The target is a phage tail assembly chaperone-like domain-containing protein from Pseudomonas.

Target sequence: MFAKWIEEDGRFAFELTDNGGIEISDDEHAALFEPHQMVKIIGRGVDGRPELQDPPQPTADELAAIERTWRDNQLSLTDGVVTRHRDELEDGSETTLTATQYAELQTYRRVLRGWPESGEFPLKEHRPVAPSWLAIQSQ

Starting nanobody binder, numbered sequentially along the chain: QVQLVESGGGLVQPGGSLRLSCAASRSLSDFAMVGWYRQAPGKERESVASHVAGGKIFYADSVKGRFTISRDNAKNTVYLQMNSLKPEDTAVYYCTTLRYGYIELSWGQGTQVTVSS

The two are predicted to dock like this:
Amino acid sequence: MFAKWIEEDGRFAFELTDNGGIEISDDEHAALFEPHQMVKIIGRGVDGRPELQDPPQPTADELAAIERTWRDNQLSLTDGVVTRHRDELEDGSETTLTATQYAELQTYRRVLRGWPESGEFPLKEHRPVAPSWLAIQSQ
Amino acid sequence: QVQLVESGGGLVQPGGSLRLSCAASRSLSDFAMVGWYRQAPGKERESVASHVAGGKIFYADSVKGRFTISRDNAKNTVYLQMNSLKPEDTAVYYCTTLRYGYIELSWGQGTQVTVSS
Repeated sequence: MFAKWIEEDGRFAFELTDNGGIEISDDEHAALFEPHQMVKIIGRGVDGRPELQDPPQPTADELAAIERTWRDNQLSLTDGVVTRHRDELEDGSETTLTATQYAELQTYRRVLRGWPESGEFPLKEHRPVAPSWLAIQSQ
Repeated sequence: QVQLVESGGGLVQPGGSLRLSCAASRSLSDFAMVGWYRQAPGKERESVASHVAGGKIFYADSVKGRFTISRDNAKNTVYLQMNSLKPEDTAVYYCTTLRYGYIELSWGQGTQVTVSS
């Protein structure tokens, strides 16, 4: 089996006949294509031979930046809800939110402001959870 | 699934410049992050530049001041402007995105950049 690096494609081409690539054993070839519990990529080793490599993950700083941007967006999306409630109270009008709902919103926004200091930050699965009645959602 | 198609790679002399492009099959507004990785022979894939949507831009120390990531939302295209290229910049360059709601990066097929006399 012959493994030739294709510069234009950034990958190996595998052929049974000599293609100008590096000769690899049948066992080496089979190992590159075995099913894996984690996604693996076929990369170029220090010797130019094909090898399985772990795909990179976002860095801790990138994940933190994503979570801060999400938090800021959640605050921005809820600013109007707060303003509307306060305007309704000032006007003496019946409010769109109940007092309980508004208190839940205030709690959510407080937890949002503290998200970067949480011990679970920046784990996406531990994001503050919006009240179920709140009709806004950003990704 | 996201399809990412890189272009603009090639052979260039030291000190030269290249601009890489990455056309995405989805609106760039669907991505929490876009970026560029590279892989030289025998090395792990490494982040080169990334741009968190509405947020920070990150560069590897080895490329700061020489490379610039940018985007054109109307064309769904991410760019990497590479200036003052050095032989150690020789690698396959991959476009990456992180879609909102996902934990794994999406990858292009890569484009070869070769810097040599």

All structures and effects described here are model-based predictions, and none has been tested experimentally.

## Mutant 1: L98M

Following L98M, predicted affinity for the target decreases relative to the starting sequence. L98, in CDR3, only grazes target P58 and I66, yet with methionine the complex cannot be modelled reliably. The branched leucine may help to shape the loop in a way that a flexible chain does not. The parent sequence is retained.

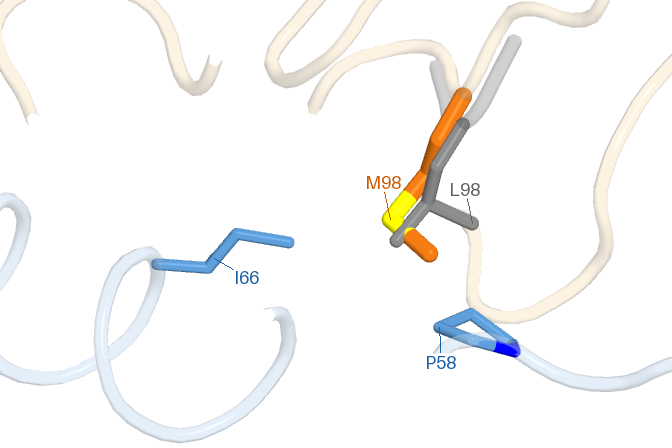
L98M beside target P58 and I66, with the old side chain gray, the new one orange and target residues blue. In every panel, a dashed line is a polar contact in that particular model; some don't hold up in repeat predictions, and the text doesn't count them.

## Mutant 2: G54Y

For G54Y, the predicted outcome is a loss of affinity. This CDR2 position makes only marginal contact with target T69 before and after, so the contacts offer no explanation. Glycine may permit a backbone conformation that other residues disfavor. The substitution is discarded.

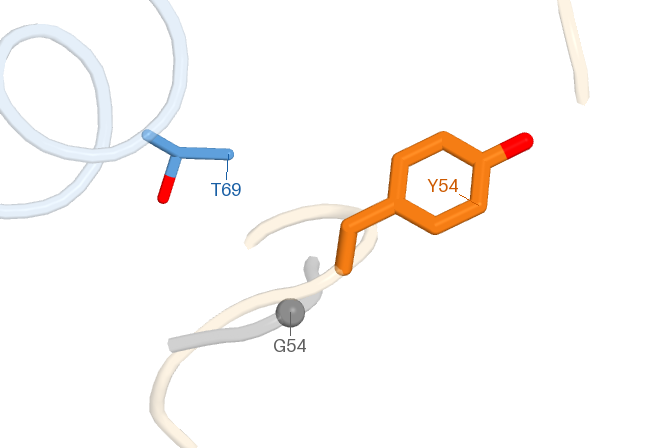
G54Y near target T69.

## Mutant 3: A32V+F58L+G101Y

All told, A32V+F58L+G101Y is predicted to bind the target more strongly. In CDR1, V32 packs against target I66, which alanine hardly reached. In CDR2, L58 preserves the phenylalanine's contacts with target D61, E62 and A65, while in CDR3, Y101 turns a glancing approach to target Q139 into packing.

Target E62 also gains hydrogen bonds from binder Y37 and S47, and packing from S50. Better solvation of this carboxylate by hydroxyls may outweigh the contacts lost by binder M33, Y37 and R45 with target P58, P56 and I41, respectively. No substitution can be credited alone, and all three enter the parent sequence.

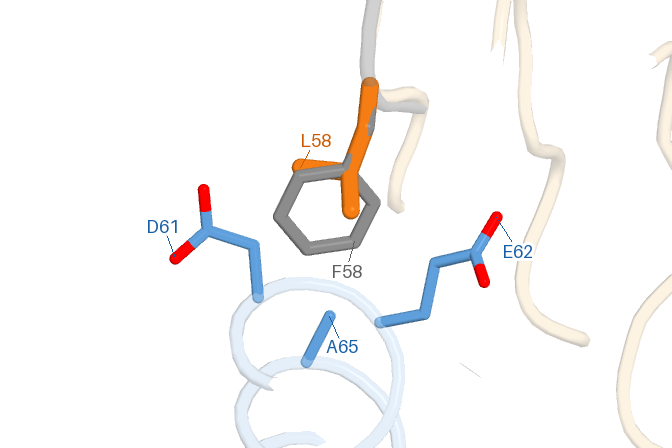
F58L with target D61, E62 and A65, the old binder laid onto the new pose.

## Mutant 4: S50N

For binding to the target, S50N is predicted to be detrimental. Both side chains at this CDR2 position hydrogen-bond to target E62 and pack against it. Elsewhere, the binder's A53 backbone gains a hydrogen bond to target T69, while binder V52 loses T69 and L105 loses target Q57. These exchanges give no clear cause, although the larger amide may fit less comfortably. Serine stays.

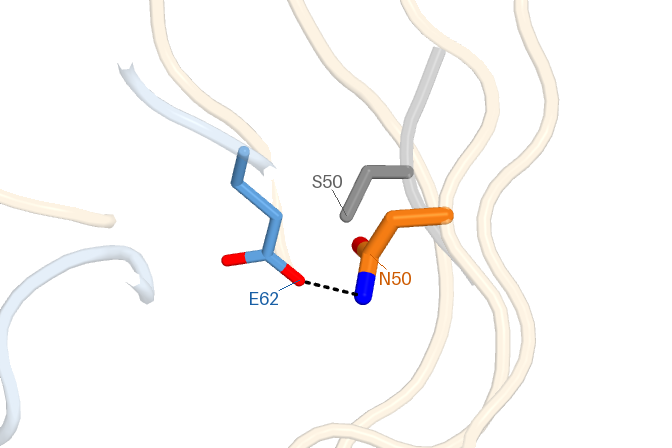
S50N beside target E62.

## Mutant 5: I57T+Y102D+L105F

After I57T+Y102D+L105F, modelled binding improves. Position 57 in CDR2 has no persistent target contact either way, and position 102 in CDR3 merely brushes target K124, though aspartate may suit that positive neighborhood. Also in CDR3, F105 gives up the leucine's contact with target Q57 but keeps P58, and aromatic rings often sit well against proline.

Binder Y37 regains target P56, and a backbone hydrogen bond from binder A53 replaces V52's packing at target T69. The individual contributions are unresolved, and the whole set is carried forward.

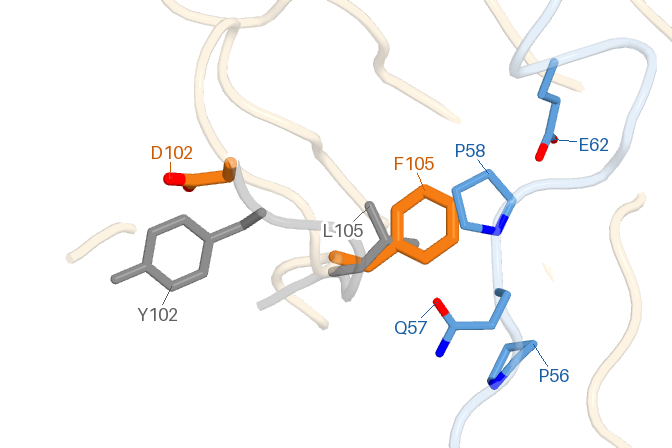
L105F and Y102D, with target P56, Q57, P58 and E62.

## Mutant 6: V52N+A53M+Y101G

Carrying V52N+A53M+Y101G, the binder is predicted to be impaired relative to the parent sequence. In CDR2, N52 trades valine's packing on target A65 and I66 for hydrogen bonds to the A65 backbone and T69, and M53 loses the backbone bond to T69. Removing the Y101 ring abolishes its packing and hydrogen bonds with target S138 and Q139. Binder S50 also loses its bond to target E62. The new polar contacts apparently cannot repay these losses, and the mutant is dropped.

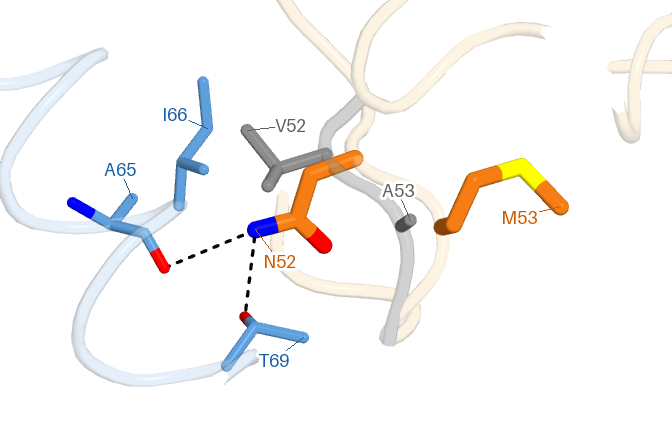
V52N and A53M with target A65, I66 and T69, the old binder laid onto the new pose.

## Mutant 7: L58V+L98D+Y101W

With L58V+L98D+Y101W, predicted affinity decreases sharply. No dependable pose emerges, so only the old contacts can guide interpretation. Valine shortens a side chain that lay against target D61 and E62, aspartate brings a charge near the nonpolar target I66, and tryptophan replaces the tyrosine that engaged target S138 and Q139. Any of these could be responsible, and none is kept.

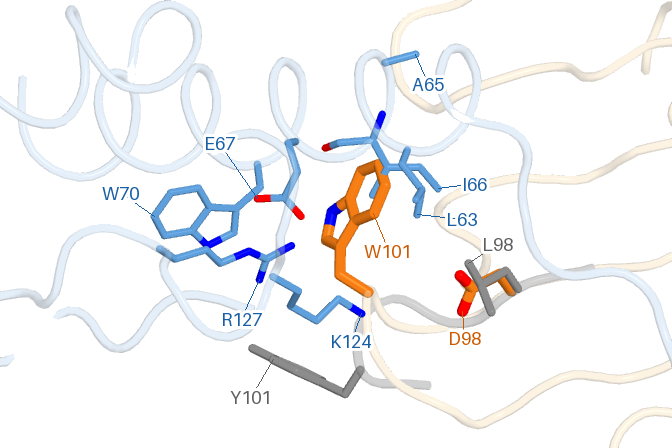
Y101W and L98D laid onto the parent pose, with target residues including I66, W70, K124 and R127.

## Mutant 8: S50Y

The prediction for S50Y is a large loss of affinity. Serine sits directly against target E62, and the tyrosine mutant has no reliable docked arrangement. Tyrosine retains a hydroxyl but carries it on a bulky ring, so the result suggests, as S50N does, that space here is tight. The parent sequence stands.

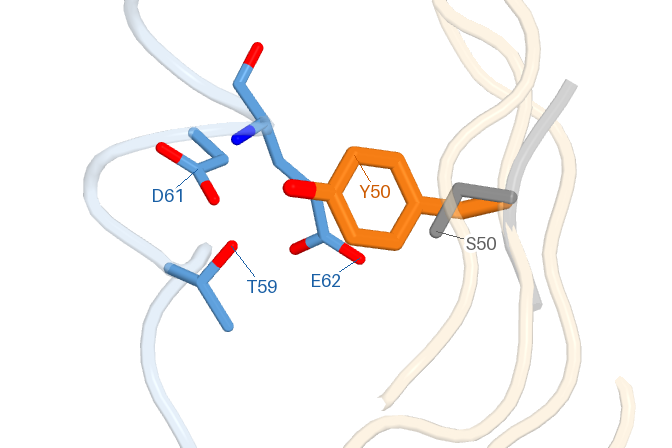
S50Y laid onto the parent pose, with target T59, D61 and E62.

## Mutant 9: V52Y

The V52Y mutant is expected to bind the target more strongly. Tyrosine packs against the same helical target residues as valine, A65 and I66, but new contacts appear nearby: binder V32 with target T69, L98 with I66, and Y100 with W70. Closer packing along the helix seems to compensate for binder M33 and S50 losing their contacts with target E62, including the serine's hydrogen bond. V52Y joins the parent sequence.

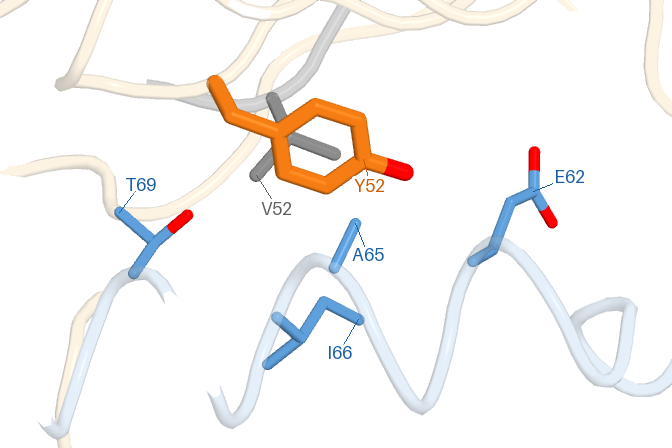
V52Y with target E62, A65, I66 and T69.

## Mutant 10: V32Y+Y52L+L58I

For predicted binding, V32Y+Y52L+L58I is strongly detrimental. The mutant cannot be placed on the target with confidence. All three positions previously met the same target helix: V32 at I66 and T69, Y52 at A65 and I66, and L58 at D61 and E62. A large ring at 32 or altered branching at 58 might spoil that fit, but their effects cannot be separated from Y52L. The set is discarded.

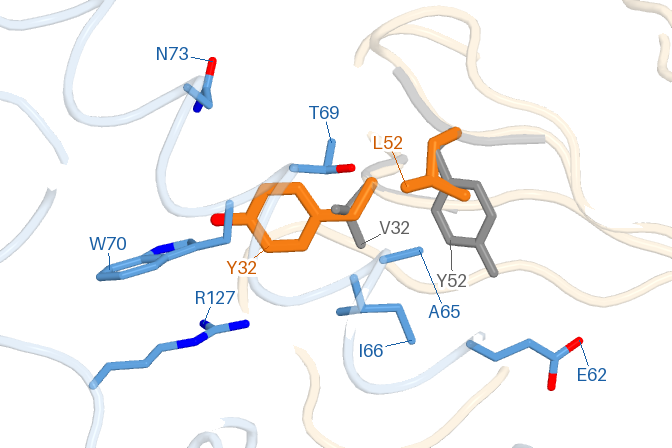
V32Y and Y52L laid onto the parent pose, with target residues including A65, I66, T69 and W70.

## Mutant 11: G54E+L58M+Y101E

Modelled binding after G54E+L58M+Y101E deteriorates markedly. E54 places a negative charge close to target D72, while M58 keeps the contacts with target D61 and E62. In the parent sequence, Y101 now hydrogen-bonds to target W70, Q74 and Q137 and packs against W70 and Q137, whereas glutamate only skims target K124. Repulsion and loss of the ring plausibly outweigh a new contact between binder W107 and target I41. Nothing is carried forward.

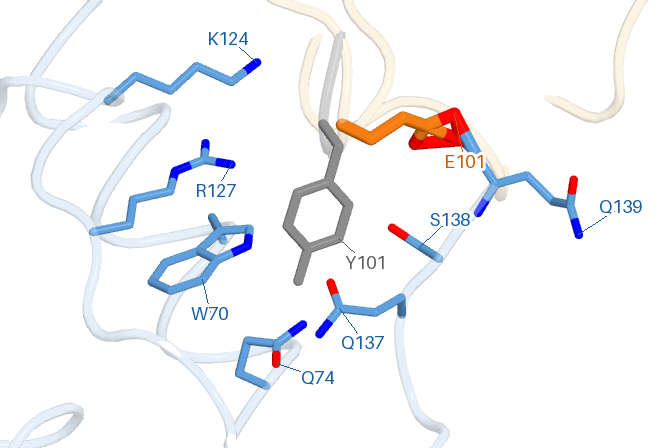
Y101E with target residues including W70, Q74, K124 and Q137.

## Mutant 12: Y52M

Carrying Y52M, the binder shows improved predicted binding over the parent sequence. Methionine keeps target A65 and I66 and extends to T69. Binder M33 and S50 both recover their packing against target E62, and the serine's hydrogen bond returns. The flexible, nonpolar chain appears to cover the helix without the disturbance around E62 that accompanied tyrosine. Y52M is adopted.

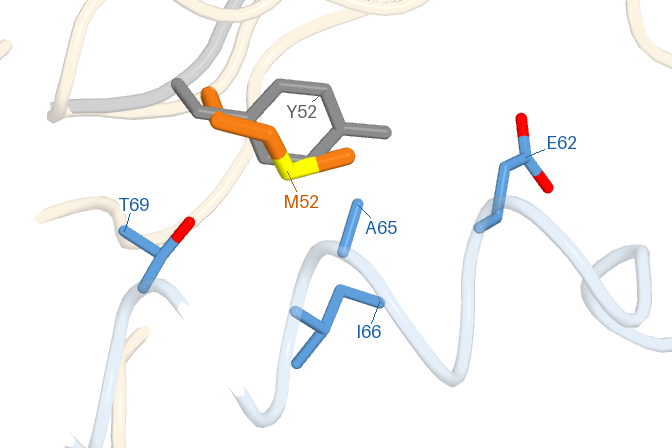
Y52M with target E62, A65, I66 and T69.

## Mutant 13: S50R

Following S50R, computed affinity falls steeply. Arginine could in principle replace serine's hydrogen bond to target E62 with a salt bridge, but no credible pose is obtained. Together with asparagine and tyrosine, it suggests that size matters more here than complementary charge. S50 is retained.

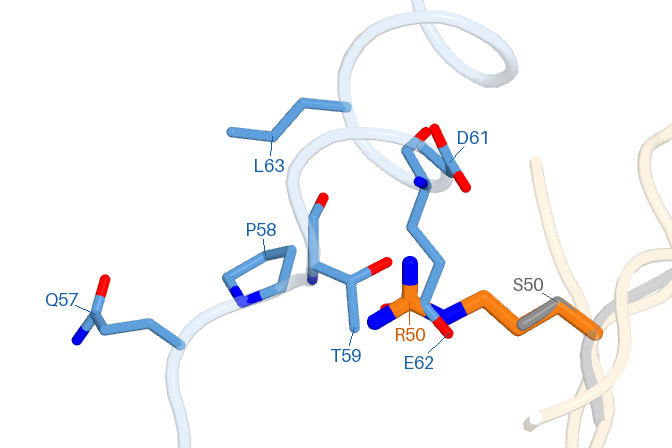
S50R laid onto the parent pose, with target residues including T59, D61 and E62.

## Mutant 14: G54S+Y100F+Y101G

For G54S+Y100F+Y101G, a loss of affinity is predicted. S54, like glycine, scarcely reaches target T69. In CDR3, F100 preserves packing against target W70 and N73 and the backbone hydrogen bond to R127, and adds T69. G101, however, forfeits the tyrosine's packing on W70 and its bonds to W70 and Q74.

The backbone bond to target K124 moves from binder D102 to I103, binder M33 loses target E62, and binder Q39 loses its bond to target Q53. The missing ring is a likely contributor, though it is not tested alone. The parent sequence is unchanged.

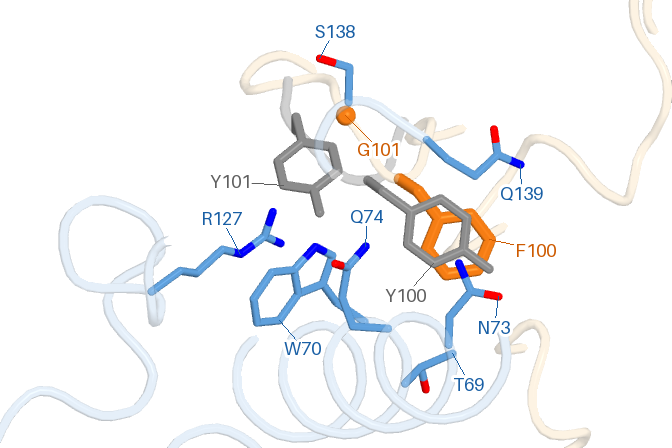
Y100F and Y101G with target residues including T69, W70, N73, Q74 and R127.

## Mutant 15: G54T+K56R+I103L

Overall, G54T+K56R+I103L is predicted to bind far more weakly. None of the new side chains, in CDR2 or CDR3, contacts the target steadily, and of the old residues only G54 even grazed it, at T69. Yet the pose shifts, and hydrogen bonds from binder S50, Y101 and D102 to target E62, W70 and K124, respectively, are lost. An indirect effect on loop shape is plausible, and the mutant is set aside.

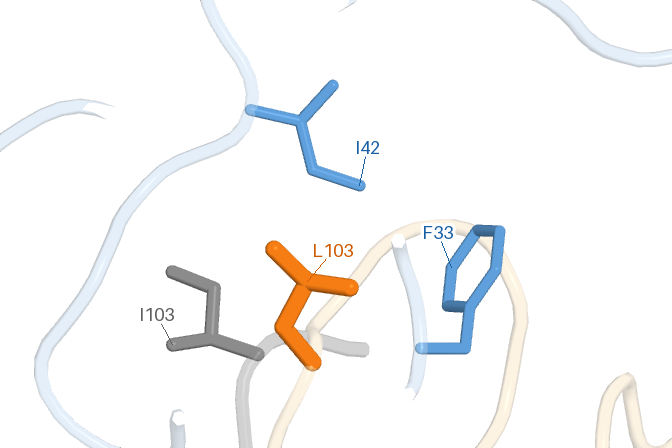
I103L with target F33 and I42, the old binder laid onto the new pose.

## Mutant 16: D102E

For binding to the target, D102E is predicted to be essentially neutral. Both residues hydrogen-bond to target K124 through their backbone and carry the same charge, which probably makes the extra methylene unimportant. D102 stays.

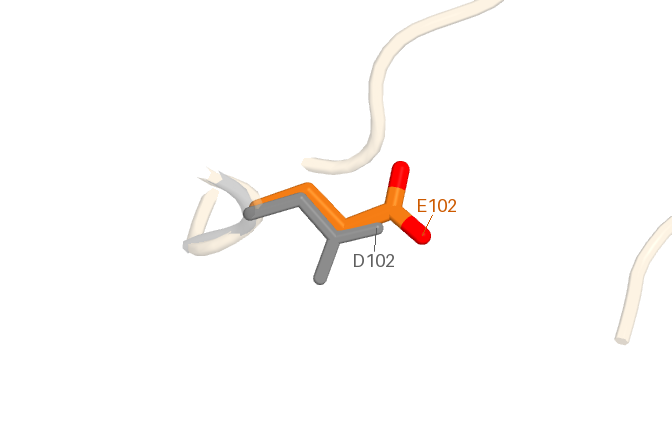
D102E, with no target residue close enough to be drawn.

## What the target favors

The best design is mutant 12, which carries A32V+V52M+I57T+F58L+G101Y+Y102D+L105F relative to the start. It has a confidently modelled interface and is predicted to bind far better than the starting sequence.

Final sequence: QVQLVESGGGLVQPGGSLRLSCAASRSLSDFVMVGWYRQAPGKERESVASHMAGGKTLYADSVKGRFTISRDNAKNTVYLQMNSLKPEDTAVYYCTTLRYYDIEFSWGQGTQVTVSS

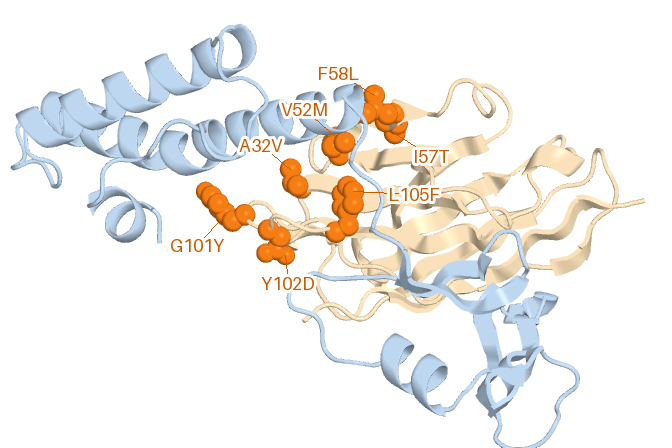
The final complex, with the target pale blue, the binder pale orange and side chains that differ from the start as orange spheres.

The predictions favor nonpolar coverage of the target helix at A65, I66 and T69, supplied by binder V32, M33, M52 and L98, with L58 lying against target D61 and E62. At binder position 52, methionine does better than tyrosine, and tyrosine better than valine. Target E62 is best served by the neutral hydroxyls of binder Y37, S47 and S50.

In CDR3, the favored arrangement has aromatic rings at 100 and 101 against target W70, with Y101 also hydrogen-bonding to W70 and Q74, although position 101 is only ever varied alongside others. The binder backbone at 100 and 102 engages target R127 and K124, and either acidic residue suits 102. Binder F105 and W107 cover target P58 and P56, while the framework adds contacts such as binder Q39 with target Q53 and R45 with target I41.

The predictions disfavor enlarging binder S50, even to offer an opposite charge, and replacing L98 with methionine. They also argue for keeping G54: every mutant that alters it fares worse, although only tyrosine is tested alone, and an acidic residue there risks repulsion from target D72.